# Side-chain preferences of a nanobody against a bacterial plasmid stabilization protein

Target, a bacterial plasmid stabilization protein: MPRYELLLEPEVHEARKRLPGHVRQRVKRAIDELADTPRPAGSHDVDVTGLDVPAGIELRRLRMDVWRILYAVSDGDGWVWVLAIRRRPPYDYEDLAEIVARLR

Starting binder, a 119-residue nanobody (VHH): EVQLVESGGGVVQPGGSLRLSCAASGFTLSSRFMYWYRQAAGIERELIASILRDRAILYVDSVKGRFTISRDNSENTMYLQMNSLRAEDTGLYYCATQRRFGVFGDLVWGQGTLVTVSS

This is the structural model for those sequences.
Amino acid sequence: MPRYELLLEPEVHEARKRLPGHVRQRVKRAIDELADTPRPAGSHDVDVTGLDVPAGIELRRLRMDVWRILYAVSDGDGWVWVLAIRRRPPYDYEDLAEIVARLR
Amino acid sequence: EVQLVESGGGVVQPGGSLRLSCAASGFTLSSRFMYWYRQAAGIERELIASILRDRAILYVDSVKGRFTISRDNSENTMYLQMNSLRAEDTGLYYCATQRRFGVFGDLVWGQGTLVTVSS
Repeated sequence: MPRYELLLEPEVHEARKRLPGHVRQRVKRAIDELADTPRPAGSHDVDVTGLDVPAGIELRRLRMDVWRILYAVSDGDGWVWVLAIRRRPPYDYEDLAEIVARLR
Repeated sequence: EVQLVESGGGVVQPGGSLRLSCAASGFTLSSRFMYWYRQAAGIERELIASILRDRAILYVDSVKGRFTISRDNSENTMYLQMNSLRAEDTGLYYCATQRRFGVFGDLVWGQGTLVTVSS
């Protein structure tokens, strides 16, 4: 299977320190596996109504217990872009437009 | 192989300026997140700025308004313009990036360039 290039937002690289130790390896494995399997079981499309998502880019989330991994996929360009690691998403939609703007 | 080489560090008086350079080889800067970290003695490295393409993505509060991250595609080089330097800015400054097929938590680092702010 073709491997996707894995791109990580700066804050995703820094999130490691805030993850509980028992979750850290599971999250690492899940993120790393997105490069081979960008649409794993337990992931879903994110509702992008009203957002200016570039053509050919799909916004997705992966659930891991109370954690969510927000990421984008471009099959045409061959990358997976991990945008955020969030704990329960009551606030992930408040800054989604700013996050999506970086994809341009 | 991806390599990063920092330069431009030195000794400067408080209130002074320095411009750091991060020369990249083995990849094109325009396609990746690039980071500046710094490390003061006895403290872990801290992220201070990041850039993707031509857009600064992040500045930490302690450097906002004083530091500017930028890049020059023709030179495949990232820069950190540091103005209004203070003693607390003293430390090793590292550039970093993700490998093309990177993994979570694994960055490529340069060797660091020392900045000393003292009167």

The site spanned helices and strands of the target. Binder CDR3 reached from target R3, Y4 and E5 to a pocket lined by target L8, V12, I31 and I85. CDR1 lay over target L8, P10 and H13, CDR2 faced target W81 and R102, and the framework met target E14.

All structures and effects on binding were computed, not measured. Each trial mutated the best design so far, the incumbent. Numbering is sequential along each chain rather than by an antibody scheme, and residues not labelled as the target's belong to the binder.

## CDR3 and its surroundings

In trial 1, on the matter of L52D/F104E/G105L, predicted binding suffered greatly, and the starting design was kept. L52 had rested against target W81, and F104 had occupied the pocket. The variant could not be placed reliably. Carboxylates probably suited these nonpolar surfaces poorly, although no mutation was isolated.

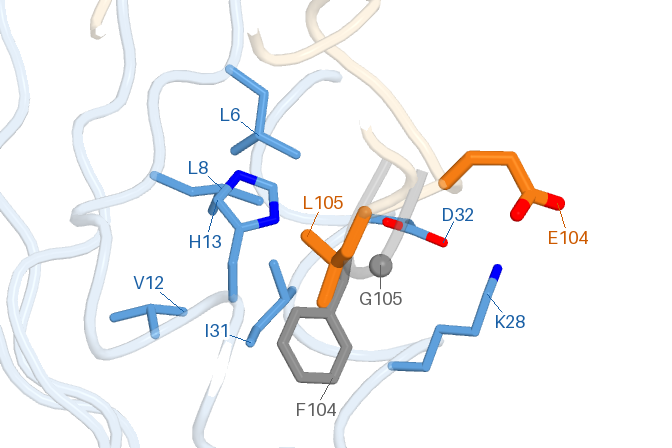
F104E/G105L laid onto the earlier pose near target L8, V12, H13 and I31, with old side chains gray, new ones orange and target residues blue. In every panel, a dashed line is a polar contact in that particular model; the description keeps to bonds found in a majority of the models.

In the R55L/F101Y/G102E/F104Y variant of trial 2, the modelled association was weaker than in the incumbent. F101 had covered target R3, Y4 and E5, whereas R55 and G102 had only grazed the surface. A hydroxyl at position 104 may have been costly to bury, but the new pose was too uncertain to tell.

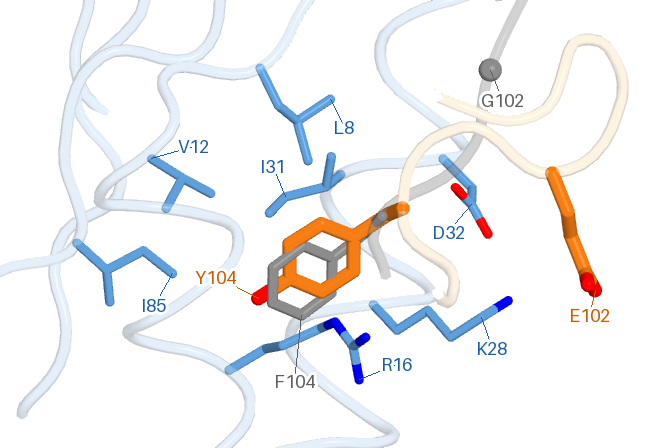
F104Y/G102E with target L8, V12, I31 and I85.

Trial 3 introduced Q98Y/V103G, and predicted affinity was lowered. Q98 had hydrogen-bonded to the backbone of target L6 and L8, and V103 had leaned on target D32. No dependable pose emerged. Tyrosine may have failed to replace the amide's bonds, or glycine may have loosened the loop.

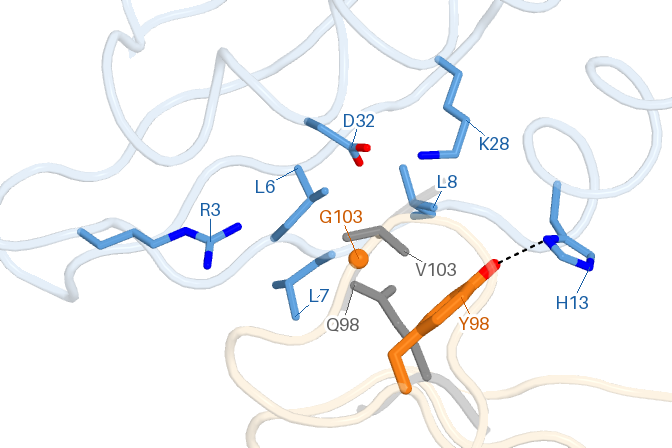
Q98Y/V103G with target L6, L8 and D32.

The computed verdict on R55G/V103S, trial 4, was reduced binding. R55 had only brushed target A101 and R102, while V103 had contacted target D32. With the variant's position unresolved, the contacts did not explain the loss.

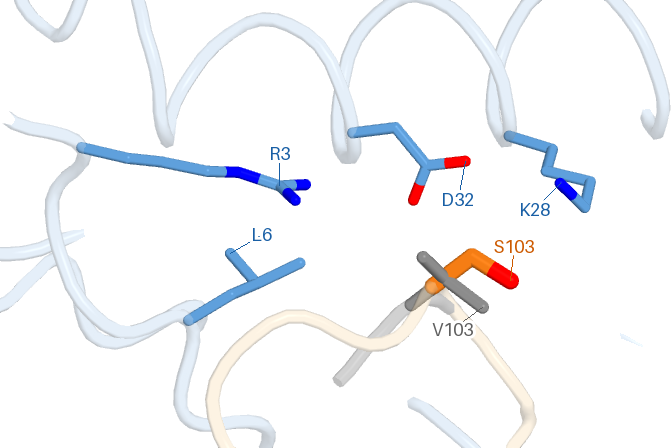
V103S with target K28 and D32.

In trial 5, F33N/S50M/V103R lowered predicted binding. F33 had spread across target L8, E9, P10 and W81, and S50 had adjoined target P10. Losing the ring or enlarging the other side chains could have spoiled the fit, but no reliable structure distinguished these possibilities.

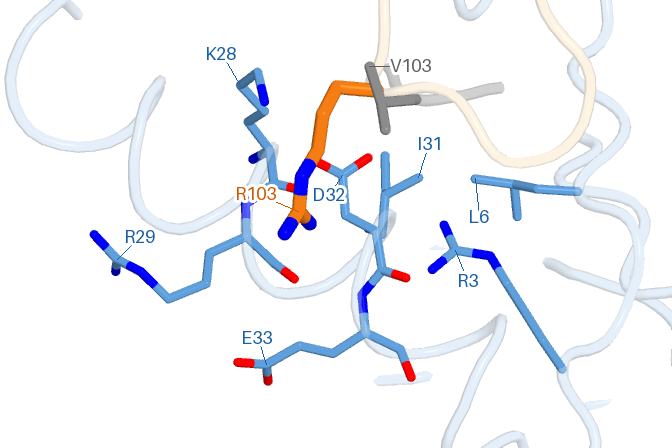
V103R laid onto the earlier pose, near target K28, D32 and E33.

With A56G/F104W, in trial 6, the binder was predicted to hold the target more tightly, and it became the incumbent. W104 kept the phenylalanine's contacts, including the backbone hydrogen bond to target D32, and also reached target L19 and V27. Elsewhere, R53 gained a salt bridge to target E5 and contact with target L7, while L52 shifted from target W81 to target P10. Position 56 made no persistent contact before or after, so fuller occupation of the pocket was the likelier explanation, though it was not isolated.

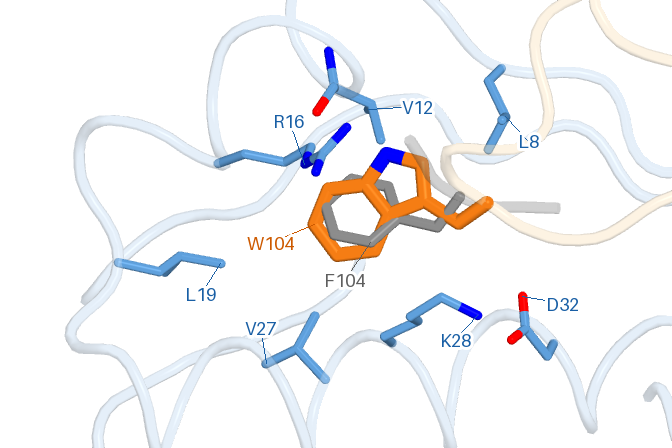
F104W with target L8, V12, L19 and V27.

In trial 7, with V103S alone, predicted binding improved, and the mutation was carried forward. Nonpolar contact with target D32 became a hydrogen bond, although G102 lost its backbone bond to target R3. A hydroxyl plausibly suited the carboxylate better. The loss in trial 4 may therefore have reflected R55G or the earlier background.

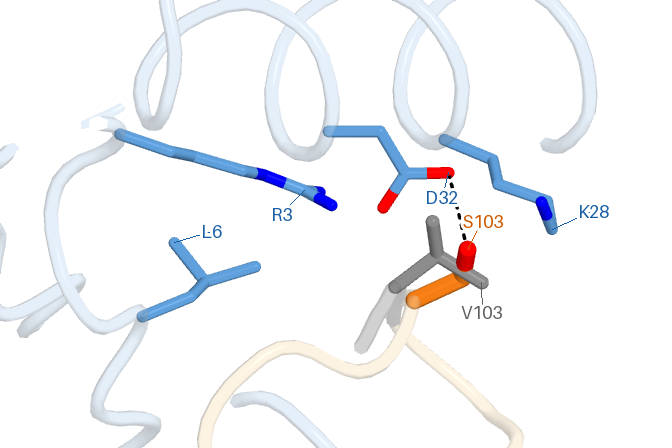
V103S with target R3, K28 and D32.

## CDR2 and the target's strands

In the L52T/R53F/D54N variant of trial 8, the modelled association was stronger than in the incumbent, which it replaced. T52 met target W81, where leucine had met target P10. F53 gave up the salt bridge to target E5 and lay against target L7, W79 and W81. N54 hydrogen-bonded to the backbone of target R102, whereas aspartate had lacked a steady partner. L58 also gained contact with target R102. Together, these gains apparently outweighed the losses, which included contacts of R55 with target W81 and L103.

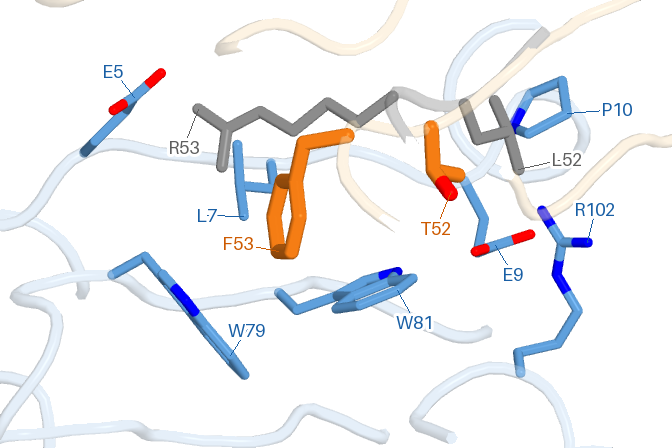
R53F/L52T with target E5, L7, W79 and W81.

Trial 9 introduced R32K/F101G, and predicted affinity fell relative to the incumbent. Position 32 only skimmed target E5 with either side chain. G101 retained the backbone hydrogen bond to target R3 but lost the ring's packing against target R3, Y4 and E5, the probable cause of the decline.

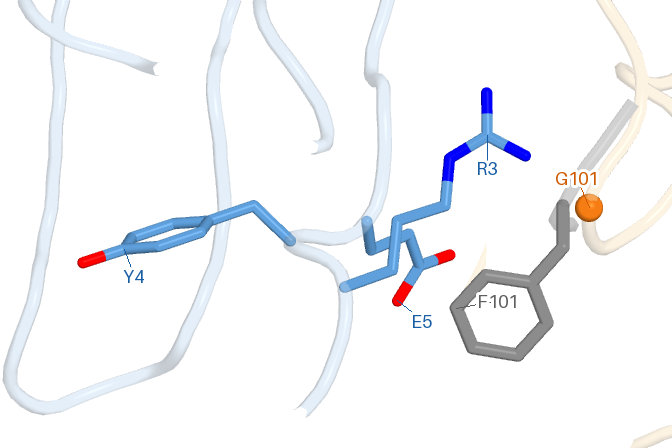
F101G with target R3, Y4 and E5.

The computed verdict on F101G alone, trial 10, was greatly reduced binding. The backbone bond again survived without the packing, Q98 lost contact with target L8, and S103 switched its hydrogen bond from target D32 to target K28. This isolated the importance of F101. The milder loss in trial 9 suggested some compensation by K32, which its contacts did not explain.

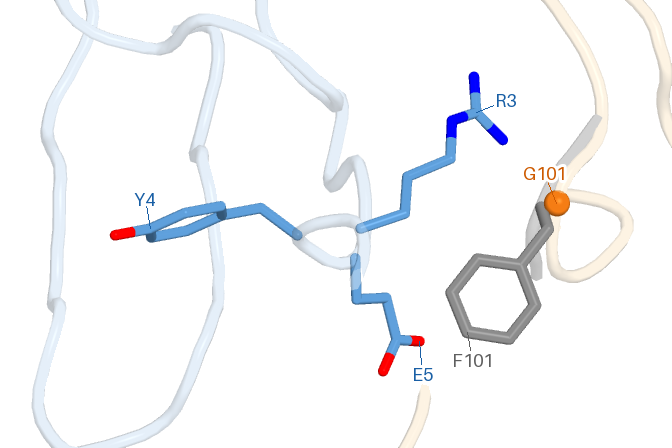
F101G beside target R3, Y4 and E5.

In trial 11, L58Y lowered predicted binding and was not retained. Leucine had touched target P10 and R102, but tyrosine kept only the former, and L107 lost contact with target H13. The rigid ring may have fitted this spot less well than the branched chain.

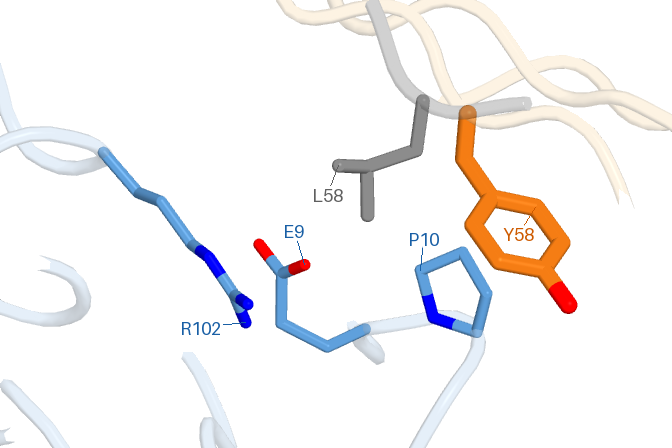
L58Y with target E9, P10 and R102.

With R32K/I57T/L58Y/L107F, in trial 12, the binder was expected to bind more tightly, and all four mutations were carried forward. Marginal contacts gave way to a salt bridge from K32 to target E5 and a backbone hydrogen bond from T57 to target R102. F107 lay against target H13, as leucine had. Y58 again lacked contact with target R102, and framework hydrogen bonds to target E14 and K17 disappeared. Because L58Y alone had been unfavorable, the gain probably came from its companions or from the combination.

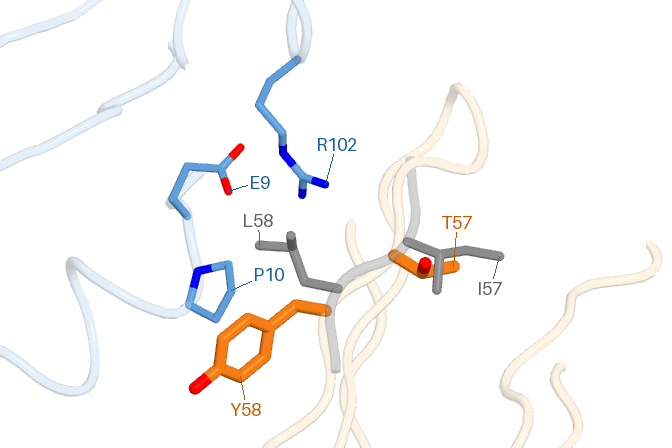
L58Y/I57T with target E9, P10 and R102.

## Contacts across the three CDRs

In trial 13, on the matter of K32Y/T52S/F101G/F107L, predicted binding suffered severely. Y32 lost the salt bridge to target E5, S52 lost contact with target W81, and G101 scarcely reached the target. L107 still met target H13. The result agreed with the known cost of F101G, although removing the lysine's charge and the threonine's methyl group may have added to it.

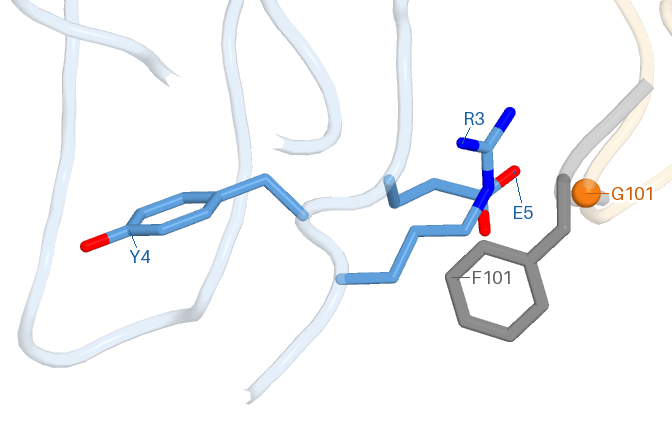
F101G near target R3, Y4 and E5.

In the K32R/F101G/W104F/F107L variant of trial 14, the modelled association was far weaker than in the incumbent. R32 preserved the salt bridge, but G101 again lost its packing. F104 no longer reached target V27 or I85 and lacked the tryptophan's hydrogen bonds to target H13 and R16, while L107 only grazed target H13. Shrinking several CDR3 side chains probably left this surface poorly covered.

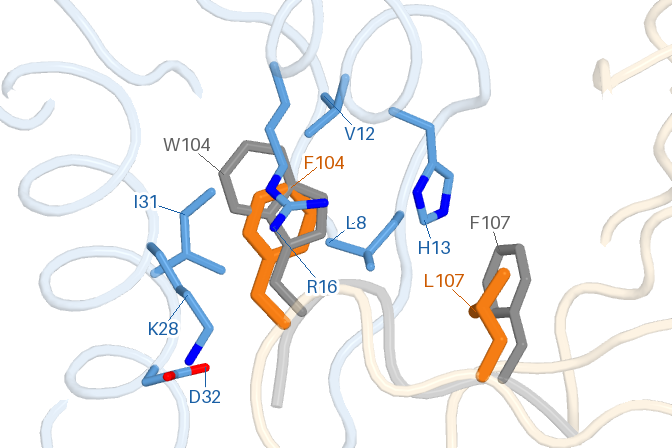
W104F/F107L with target L8, V12, H13 and R16.

Trial 15 introduced S31T, and predicted affinity was neither appreciably raised nor lowered, so the incumbent stayed. Both residues made only glancing contact with target L7, consistent with a peripheral position where an extra methyl group mattered little.

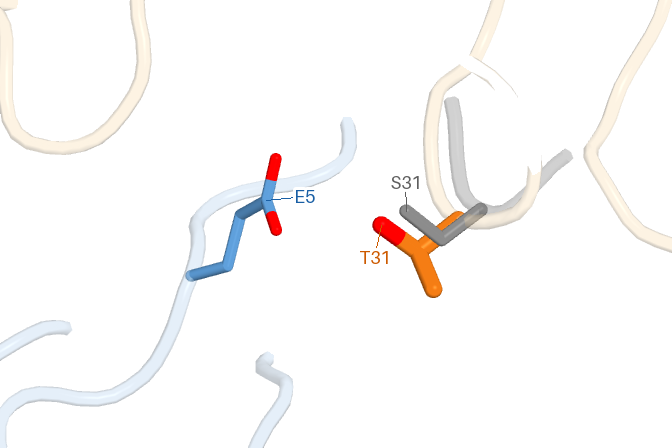
S31T with target E5.

The computed verdict on F33A/Y35N/R100K/G105R, trial 16, was sharply reduced binding. F33 had covered target L7, L8 and W81, and Y35 had hydrogen-bonded to target H13 and the backbone of target L8. R100 had rested on target E5, and G105 had lain near target H13 and R16. No trustworthy pose was obtained. Shorter CDR1 side chains and a bulky cation near target R16 were both plausible causes.

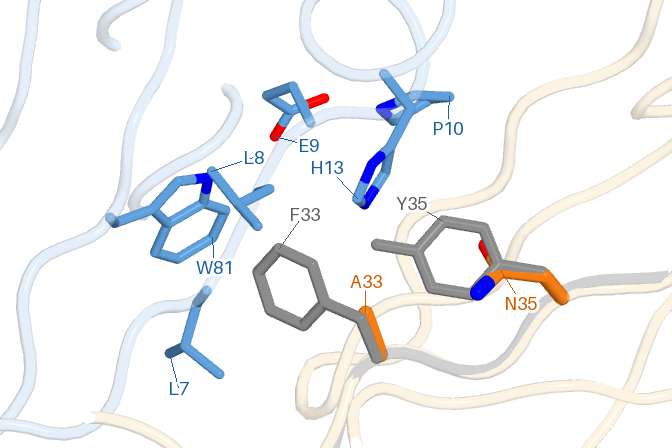
F33A/Y35N laid onto the earlier pose, near target L7, L8, H13 and W81.

In trial 17, R100N/G102W/S103R lowered predicted binding greatly. N100 lost contact with target E5, and R103 touched target D32 without the serine's hydrogen bond, despite its complementary charge. W102 settled against target R3 and E5, while F101 lost its hold on target R3 and Y4, suggesting that the new ring displaced its neighbor.

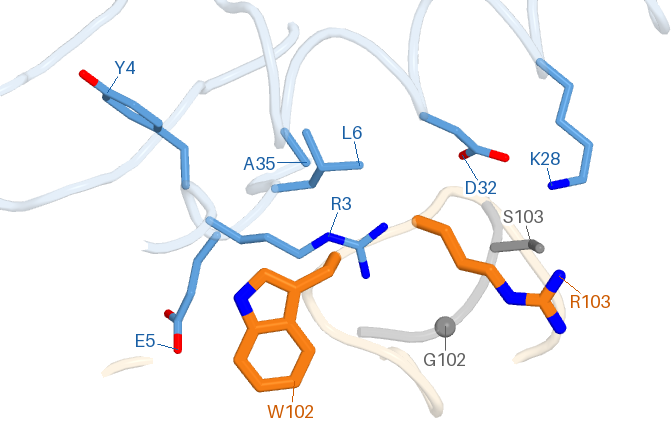
G102W/S103R near target R3, E5 and D32, with the old binder laid onto the new pose.

With T52L/N54G, in trial 18, the binder was predicted to hold the target far more loosely. T52 had met target W81, and N54 had hydrogen-bonded to the backbone of target R102 and R104. Neither replacement made a lasting contact, and T57 also lost its bond to target R102. These CDR2 contacts may thus have depended on one another.

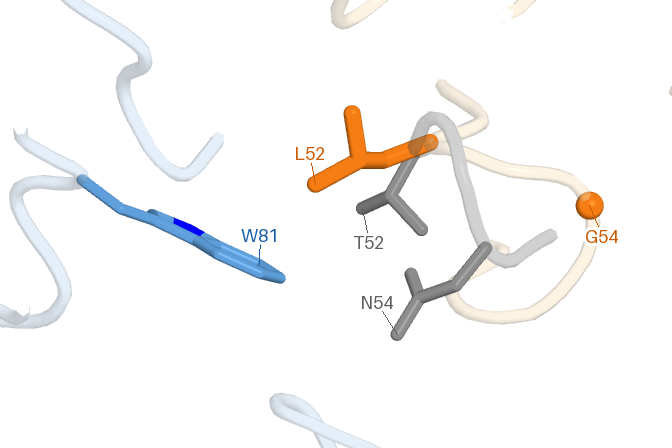
N54G/T52L near target W81, with the old binder laid onto the new pose.

In trial 19, with N54Y/G56E/F107W, predicted binding suffered greatly. The mutations removed the backbone-binding amide of N54, added charge near target R102 and enlarged the ring beside target H13. Any of these could have disturbed the fit, but the variant's placement was too uncertain to identify a cause.

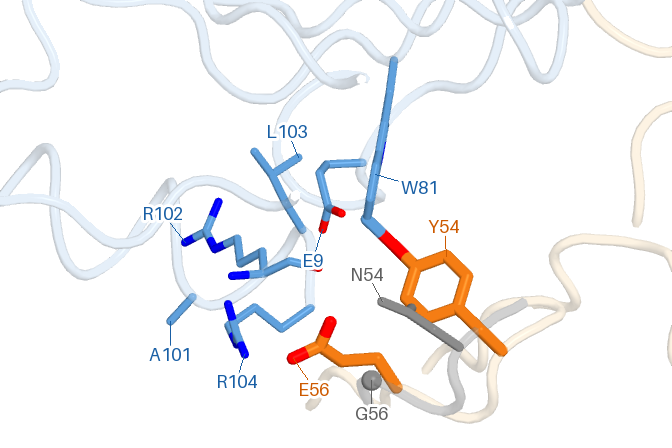
N54Y/G56E with target W81, R102 and R104.

## The interface as a whole

The best design came from trial 12 and carried R32K/L52T/R53F/D54N/A56G/I57T/L58Y/V103S/F104W/L107F. Its interface was modelled with confidence, and its predicted binding was far better than that of the starting nanobody.

Final binder: EVQLVESGGGVVQPGGSLRLSCAASGFTLSSKFMYWYRQAAGIERELIASITFNRGTYYVDSVKGRFTISRDNSENTMYLQMNSLRAEDTGLYYCATQRRFGSWGDFVWGQGTLVTVSS

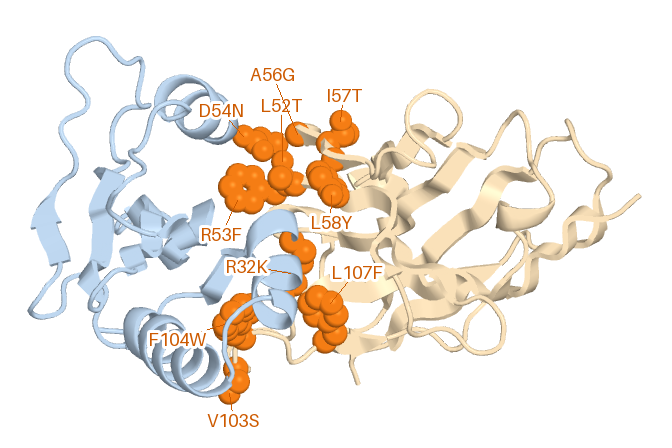
The final complex, with the target pale blue, the binder pale orange and side chains that differ from the start shown as orange spheres.

In CDR3, the predictions favored tryptophan at 104 in the nonpolar pocket, phenylalanine at 101 across target R3, Y4 and E5, and a small hydrogen-bonding residue at 103 beside target D32. Only the last two preferences were supported by single mutations.

Elsewhere, the favored combinations placed F33, T52 and F53 against the hydrophobic patch around target W81, with N54 and the T57 backbone hydrogen-bonding to the target's C-terminal end. They also set a positive residue at 32 opposite target E5, aromatic Y35 and F107 at target H13, and Q98 against target L8.

The predictions argued most clearly against glycine at 101, and tyrosine at 58 was unfavorable on its own. Grouped mutations further suggested avoiding charge in the pocket, bulk at 102 and 105, and shortening of the side chains at 33, 35 and 54.